# Substitutions in a nanobody against a helix-turn-helix regulator

The surface covered by this nanobody lay across helices and loops of a helix-turn-helix transcriptional regulator from Eubacteriales. It mixed lysines and arginines with polar and nonpolar side chains, drawn mostly from the first half of the chain and partly from its tail.

Target sequence: MKWKLAACRINKGLKQKEVAELMHTSNTTIVNHETGKVKPTIAQLKMYSQIYGIPENDIDCEIRK

Starting nanobody (VHH), the binder: QVQLQESGGGLVEAGGSLRLSCLGSGLISSLDLVGWFRQAPGKEREFVASIDWSDGDTNYADSVKGRFTISRDNAKNTVYLQMSSLKPEDTAVYYCAGDRRGEFAVWGQGTQVTVSS

Folding the sequences together gives this model.
């Protein structure tokens, strides 16, 4: 099963700004990951996995158009 | 303030169908994403389905794909989850949640769905 990043964040009750702080990055970066404009780096994916408590392989972070 | 209210839960026999409703007050049409989540006793909350207003895309958990359909009625300010071929494993409290540009994580109170064998 794959989770969209936005669904992961909503499940935790977090705002994008709060995730940006936890990820040590900009709010724009979080938005671009969640909309599929930018693919997270491997390090960023590991951080998302830790923050959201969801295995990396279960997170859908593919580029979308 | 934006609030979400779930309804339509209840007791249903395995193989049956049920439609959940998520009624928004205020600004539901301004939400970027609306989703359904569920939590069974003793388990972690899990994603069920979402509809993404920015690109119109829907997503489903593998465990419900082909059985559940998320939809919306703009005139009634409501998002629906049509559930069919229900199994005892679908027994959970179902939550509706909404988000707007990542600034709000709004949750409803939940509605109980119980599937008997």
């Amino acid at each position: 099963m794959k989770w969209k990043l936005a669904a992961c964040r909503i499940n935790k009750g977090l705002k994008q700004k709060e995730v940006a702080e936890l990820m040590h990055t900009s709010n724009t970066t979080i938005v671009n990951h969640e909309t599929g404009k930018v693919k997270p780096t491997i390090a960023q994916l590991k951080m998302y996995s830790q923050i959201y408590g969801i295995p990396e392989n279960d997170i859908d972070c593919e580029i979308r158009k | 303030q934006v609030q979400l209210q779930e309804s339509g839960g209840g007791l249903v026999e395995a193989g049956g169908s049920l439609r959940l409703s998520c009624l928004g007050s205020g600004l539901i049409s301004s939400l970027d994403l609306v989703g359904w989540f569920r939590q069974a006793p003793g388990k972690e909350r899990e994603f069920v389905a979402s509809i993404d207003w920015s690109d119109g895309d829907t997503n489903y958990a593998d465990s419900v794909k082909g059985r559940f359909t998320i939809s919306r009625d703009n005139a009634k300010n409501t998002v629906y989850l049509q559930m069919s071929s229900l199994k005892p494993e679908d027994t959970a409290v179902y939550y509706c949640a909404g988000d707007r540009r990542g600034e709000f994580a709004v949750w409803g109170q939940g509605t109980q769905v119980t599937v008997s064998s």

All structures and binding outcomes here were predicted from modelled interfaces, not measured. Numbering runs sequentially along each chain rather than following an antibody scheme. Each step was made on, and compared with, the best design so far, called the template.

## Step 1: p.Asp52Asn/p.Arg101Gly

The p.Asp52Asn/p.Arg101Gly variant was a poorer predicted binder than the start, which remained the template. It removed a negative charge from CDR2 and a positive one from CDR3. Neither design could be placed reliably on the target, so contacts could not explain the difference.

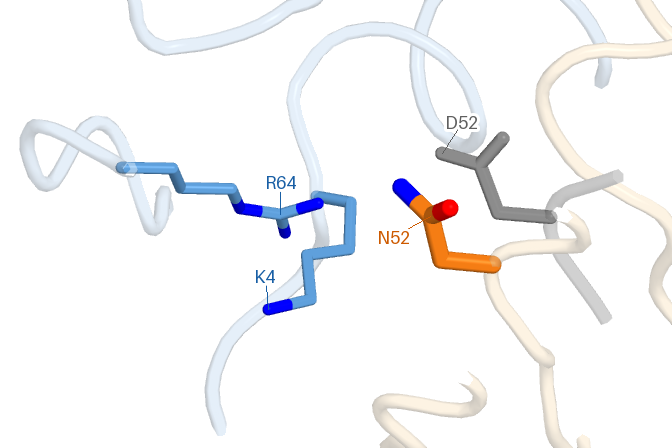
Binder p.Asp52Asn with target Lys4 and Arg64, showing the old side chain in gray, the new one in orange and target residues in blue. In every panel, a dashed line is a polar contact in that particular model; the discussion ignores those that don't recur across predictions.

## Step 2: p.Asp52Glu/p.Asn59Phe

The CDR2 pair p.Asp52Glu/p.Asn59Phe was predicted to be highly beneficial and gave the new template. A well-defined complex emerged, with binder Glu52 forming salt bridges to target Lys4 and Lys65, and binder Phe59 resting against target Lys2, Trp3, Lys4, Asp60 and Arg64. Glutamate reaches farther than aspartate, and a phenyl ring suits tryptophan and the hydrocarbon stems of basic residues. Either or both could have supplied the gain.

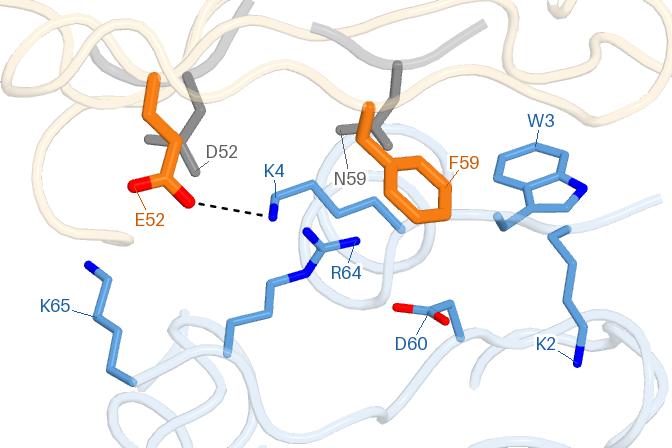
Binder p.Asp52Glu/p.Asn59Phe with target Lys2, Trp3, Lys4, Asp60, Arg64 and Lys65.

## Step 3: p.Glu52Gly/p.Asp57Gly

Introducing p.Glu52Gly/p.Asp57Gly was expected to hurt greatly, and the template stood. Binder Glu52 had paired with target Lys4 and Lys65, while binder Asp57 had only grazed target Arg64. The variant had no dependable placement, perhaps because the glycines removed complementary charge and loosened CDR2.

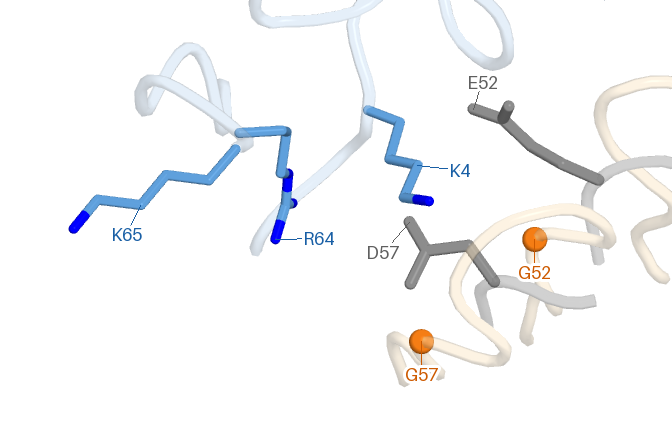
Binder p.Glu52Gly/p.Asp57Gly with target Lys4, Arg64 and Lys65.

## Step 4: p.Leu33Tyr/p.Phe59Gln/p.Glu103Tyr

The combination p.Leu33Tyr/p.Phe59Gln/p.Glu103Tyr was predicted to be severely damaging and was dropped. In the template, binder Leu33 lay against target Lys4, binder Phe59 covered the patch around target Trp3, and binder Glu103 brushed target Lys15. Trading the ring for a polar amide may have mattered, but the variant's orientation was uncertain and either tyrosine could share the blame.

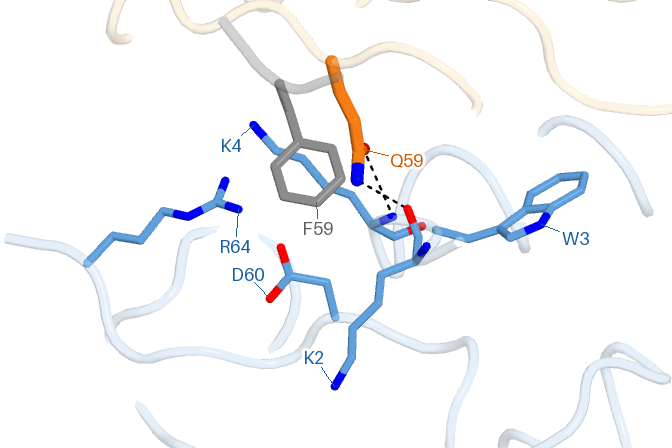
Binder p.Phe59Gln with target Lys2, Trp3, Lys4, Asp60 and Arg64.

## Step 5: p.Asp55Tyr/p.Phe59Lys

With p.Asp55Tyr/p.Phe59Lys, the nanobody was a far poorer predicted binder and was set aside. Binder Asp55 had scarcely reached target Lys65, whereas Phe59 had made broad contact. No trustworthy complex emerged. Removing an acid and a ring while adding positive charge probably suited this basic patch badly.

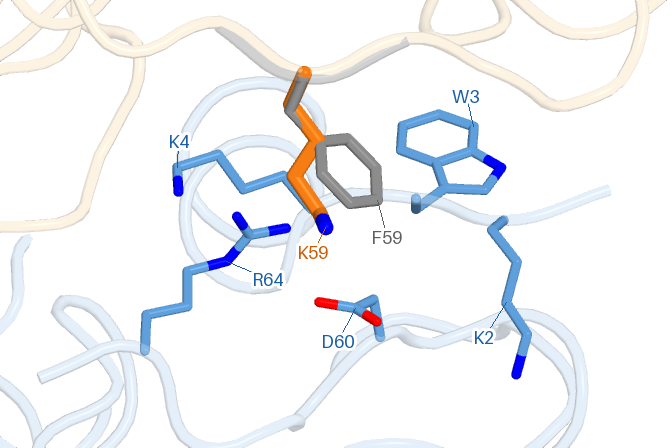
Binder p.Phe59Lys, overlaid on the template's pose, with target Lys2, Trp3, Lys4, Asp60 and Arg64.

## Step 6: p.Phe59Met/p.Asp99Pro/p.Gly102Asn

Together, p.Phe59Met/p.Asp99Pro/p.Gly102Asn were predicted to be strongly deleterious, so none was kept. Binder Asp99 had formed a salt bridge with target Arg9 and leaned on Ile10, and binder Gly102 had shared a main-chain hydrogen bond with target Gln16. The new contacts were unresolved. Proline lacks the charge and may have distorted CDR3, while methionine may have been a poor stand-in for the flat ring.

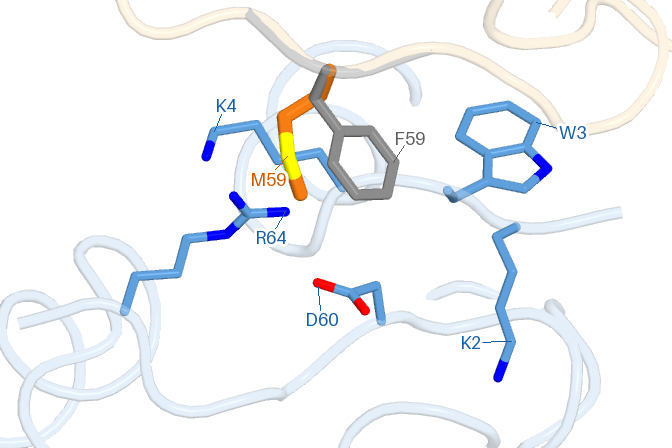
Binder p.Phe59Met, overlaid on the template's pose, with target Lys2, Trp3, Lys4, Asp60 and Arg64.

## Step 7: p.Arg101Tyr/p.Gly102Leu/p.Glu103Asp

The CDR3 substitutions p.Arg101Tyr/p.Gly102Leu/p.Glu103Asp were expected to help and were carried forward. Where binder Arg101 had skimmed target Gln16, Tyr101 settled against Gln16 and Thr35. Binder Leu102 kept a backbone hydrogen bond to target Gln16 and added packing against Gln16, Lys17, Asn27 and Val31. Binder Asp103, like its predecessor, hardly met target Lys15.

Elsewhere, the backbone of binder Thr58 gained a hydrogen bond to target Arg64, while binder Glu52 and Phe59 lost their interactions with target Lys65 and Arg64, respectively. Fuller coverage of the target's helices plausibly outweighed those losses.

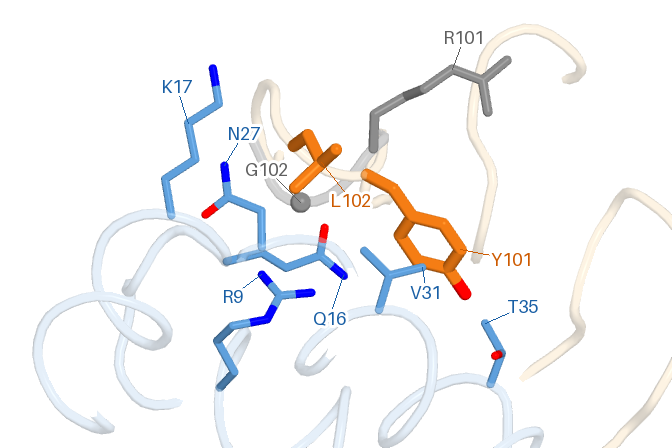
Binder p.Arg101Tyr/p.Gly102Leu with target Arg9, Gln16, Lys17, Asn27, Val31 and Thr35.

## Step 8: p.Asp57Asn/p.Asp99Asn/p.Tyr101Leu

The p.Asp57Asn/p.Asp99Asn/p.Tyr101Leu variant was a much poorer predicted binder, leaving the template unchanged. Binder Asp57 and Asp99 had formed salt bridges with target Arg64 and Arg9, respectively, and binder Tyr101 had covered target Gln16 and Thr35. The variant could not be positioned with confidence. Asparagine preserves size but not charge, so lost ion pairs may have contributed alongside the missing ring.

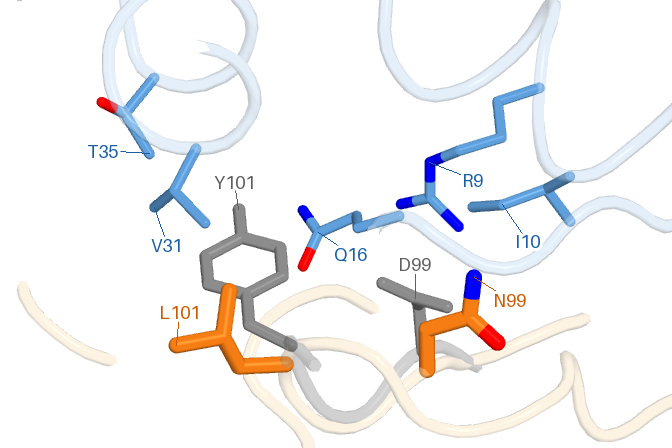
Binder p.Asp99Asn/p.Tyr101Leu, overlaid on the template's pose, with target Arg9, Ile10, Gln16, Val31 and Thr35.

## Step 9: p.Asp55Ser/p.Phe59Asn/p.Leu102Gly

Making p.Asp55Ser/p.Phe59Asn/p.Leu102Gly was expected to hurt badly, and the set was discarded. It removed the binder acid that now paired with target Lys65, the ring beside target Trp3 and the leucine on target Val31. No clear binding mode remained, consistent with weakening several sites at once.

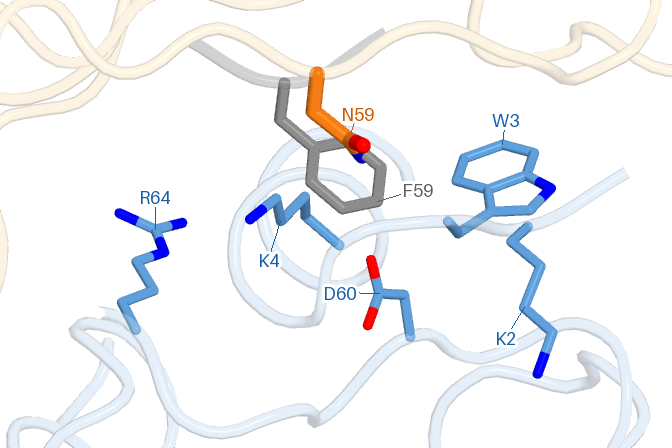
Binder p.Phe59Asn with target Lys2, Trp3, Lys4, Asp60 and Arg64.

## Step 10: p.Leu33Asn/p.Leu102Val

The pair p.Leu33Asn/p.Leu102Val was predicted to be very damaging and was not adopted. Binder Leu33 had contacted target Lys4, and binder Leu102 had spanned target Gln16, Lys17, Asn27 and Val31. Shorter valine may have lacked the reach, or asparagine the nonpolar surface, but the modelled complex was too uncertain to tell.

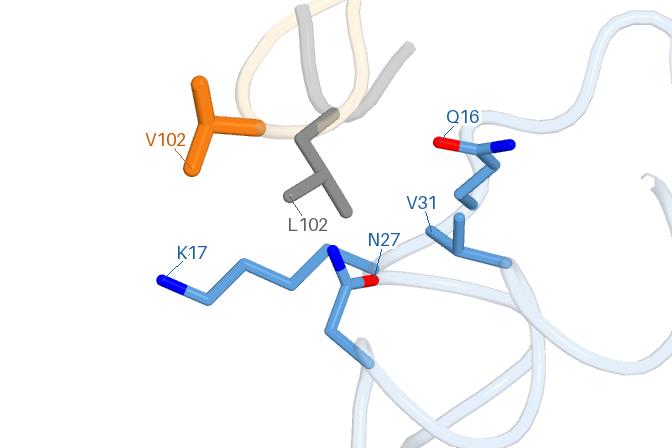
Binder p.Leu102Val with target Gln16, Lys17, Asn27 and Val31.

## Step 11: p.Phe104Tyr/p.Ala105Asn

In CDR3, p.Phe104Tyr/p.Ala105Asn was predicted to be advantageous and entered the template. Binder Ala105 had made no lasting contact, but Asn105 hydrogen-bonded to the backbone of target Leu14, in a loop. Neither ring at binder position 104 engaged the target steadily. The new bond was a plausible, though not isolated, cause of the gain, which came even as binder Glu52 lost its salt bridge to target Lys4 and binder Phe59 left target Lys2.

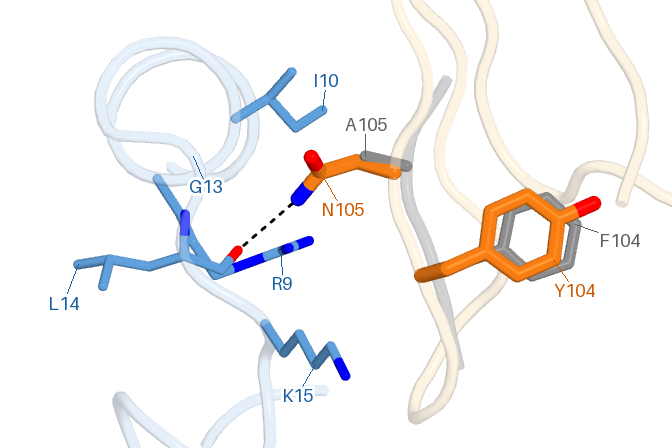
Binder p.Phe104Tyr/p.Ala105Asn with target Arg9, Ile10, Gly13, Leu14 and Lys15.

## Step 12: p.Thr58Asn/p.Tyr101Leu

Applying p.Thr58Asn/p.Tyr101Leu gave a far poorer predicted binder, which was rejected. Binder position 58 lost its backbone hydrogen bond to target Arg64, and binder Leu101 reached target Gln16 but no longer Thr35. Binder Asp99 also lay near target Glu34, a potentially repulsive pairing. Renewed salt bridging and added packing between binder Glu52 and target Lys4 apparently could not compensate.

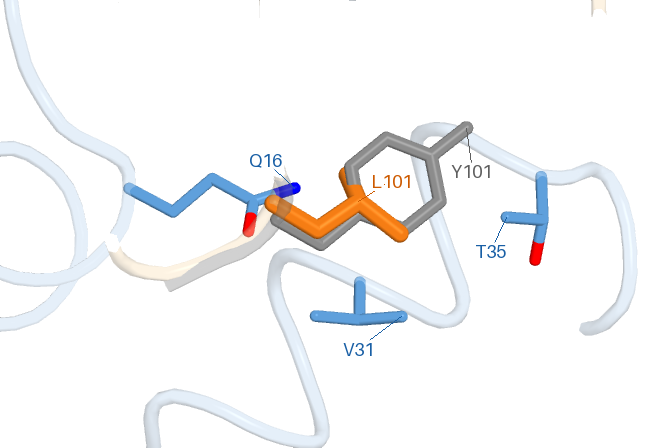
Binder p.Tyr101Leu with target Gln16, Val31 and Thr35.

## Step 13: p.Ser50Ala/p.Asp57Tyr

The substitutions p.Ser50Ala/p.Asp57Tyr were predicted to be deleterious and were left behind. Binder position 50 stayed in marginal contact with target Lys4. Binder Tyr57 lay against target Arg64 in place of the former salt bridge, and binder Thr58 lost its backbone bond there. Binder Glu52 and Asp55 now paired with that arginine, and Glu52 also with target Lys4, which may have softened the loss.

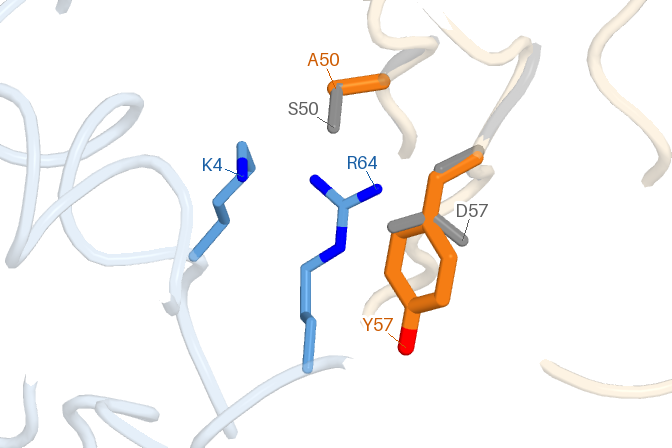
Binder p.Ser50Ala/p.Asp57Tyr with target Lys4 and Arg64.

## Step 14: p.Phe59Asn/p.Leu102Gly

Restoring two starting residues through p.Phe59Asn/p.Leu102Gly was expected to hurt severely, so the template held. Binder Phe59 had covered target Trp3, Lys4 and Asp60, and binder Leu102 the patch around target Val31. The complex became ill-defined although every charged residue remained, suggesting that charge pairing alone was insufficient.

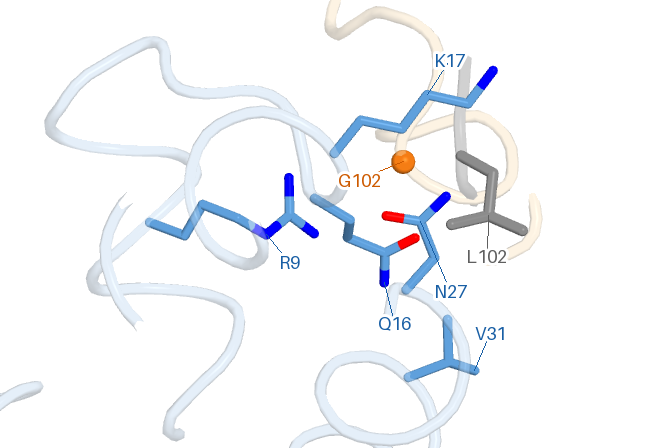
Binder p.Leu102Gly, overlaid on the template's pose, with target Arg9, Gln16, Lys17, Asn27 and Val31.

## Step 15: p.Leu33Ile/p.Asp57Phe/p.Leu102Arg

The set p.Leu33Ile/p.Asp57Phe/p.Leu102Arg was predicted to be highly deleterious and went no further. Binder Ile33 preserved contact with target Lys4, but binder Phe57 exchanged the salt bridge to target Arg64 for packing. Binder Arg102 only grazed target Gln16 and Asn27, possibly disfavored by nearby target Lys17. The binder also lost the Thr58 hydrogen bond and Phe59's contact with target Trp3, although its Glu52 gained salt bridges to target Lys4 and Arg64.

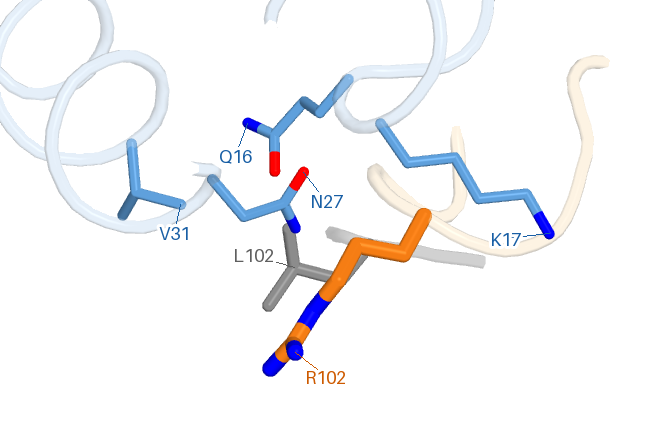
Binder p.Leu102Arg with target Gln16, Lys17, Asn27 and Val31.

## Step 16: p.Glu52Asp/p.Phe59Asn

The reversion p.Glu52Asp/p.Phe59Asn yielded a much poorer predicted binder and was not retained. Binder Glu52 had only brushed target Lys4 and Thr35, and Asp52 made no stable contact. Binder Asn59 still met target Lys4 but lost Trp3 and Asp60, making the missing ring the likelier cause.

Binder Leu33 and Phe47 also left target Lys4, binder Thr58 lost its hydrogen bond, and binder Asp99 approached target Glu34. New contacts from binder Asp55 to target Arg64 and binder Ala61 to target Met1 did not appear to offset this.

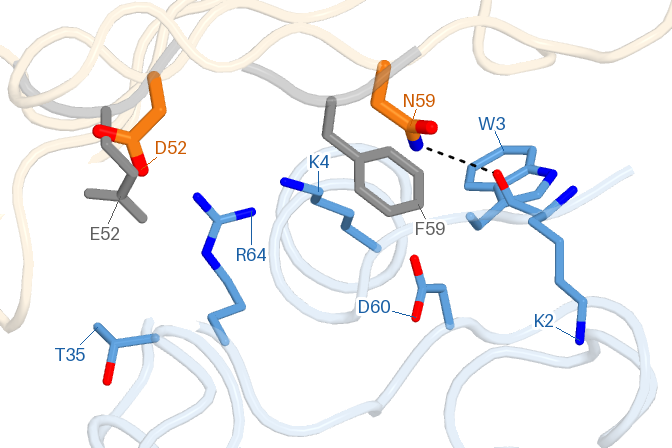
Binder p.Glu52Asp/p.Phe59Asn with target Lys2, Trp3, Lys4, Thr35, Asp60 and Arg64.

## Step 17: p.Ala97Trp/p.Leu102Glu

Combining p.Ala97Trp/p.Leu102Glu was predicted to be strongly damaging, and the template stayed. Binder Ala97 had hardly reached target Ile10, whereas Trp97 pressed against Ala7 and Ile10. Binder Glu102 kept the backbone bond to target Gln16 and packing on Asn27 and Val31, and added a hydrogen bond to Asn27, but lost Lys17 and the packing on Gln16. Binder Asn105 gained contact with target Ile10, while binder Phe59 left target Trp3. Charge in the leucine's site, added bulk, or both may have spoiled the fit.

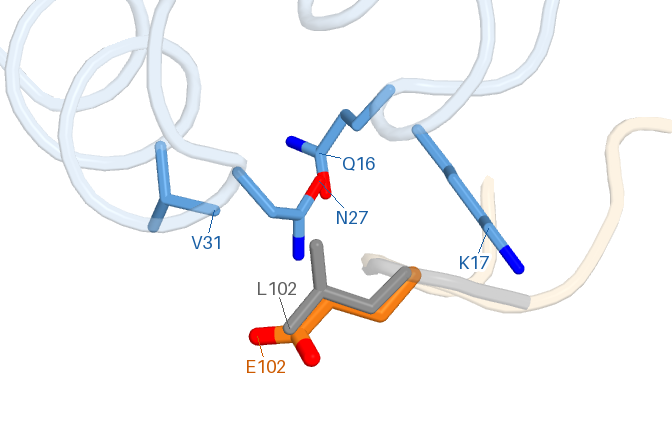
Binder p.Leu102Glu with target Gln16, Lys17, Asn27 and Val31.

## The design carrying p.Asp52Glu/p.Asn59Phe/p.Arg101Tyr/p.Gly102Leu/p.Glu103Asp/p.Phe104Tyr/p.Ala105Asn

The overall best design combined steps 2, 7 and 11. It was a far better predicted binder than the start, with a confidently modelled interface.

Final sequence: QVQLQESGGGLVEAGGSLRLSCLGSGLISSLDLVGWFRQAPGKEREFVASIEWSDGDTFYADSVKGRFTISRDNAKNTVYLQMSSLKPEDTAVYYCAGDRYLDYNVWGQGTQVTVSS

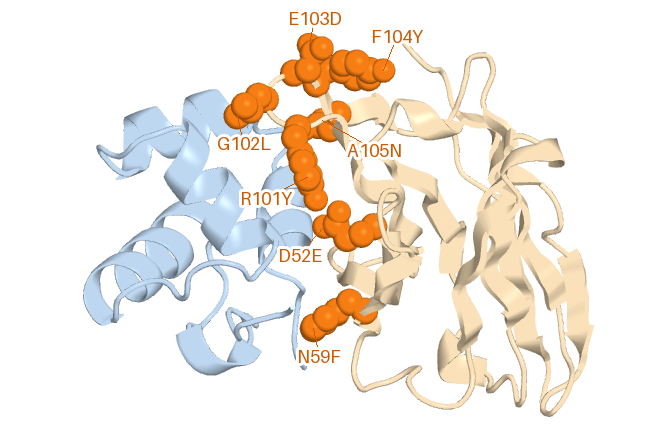
The whole final complex, with the target in pale blue, the binder in pale orange and side chains differing from the start as orange spheres.

The predictions favored two nonpolar anchors on the binder: aromatic Phe59 against target Trp3, Lys4 and Asp60, and aliphatic Leu102 against target Gln16, Lys17, Asn27 and Val31. Around these, they favored acids at binder positions 57 and 99 facing target Arg64 and Arg9, a ring at 101 reaching target Thr35, and an amide at 105 for the target's Leu14 backbone.

Binder Leu33 and Thr58 added contacts to target Lys4 and Arg64. The unaltered framework residues Phe37, Arg45, Glu46, Phe47 and Trp107 covered the target's amino terminus and first helix.

Because substitutions always came in groups, these preferences remained inferences. The predictions argued against removing those acids, replacing the rings at 59 and 101, or making position 102 smaller or charged, even when new salt bridges appeared elsewhere.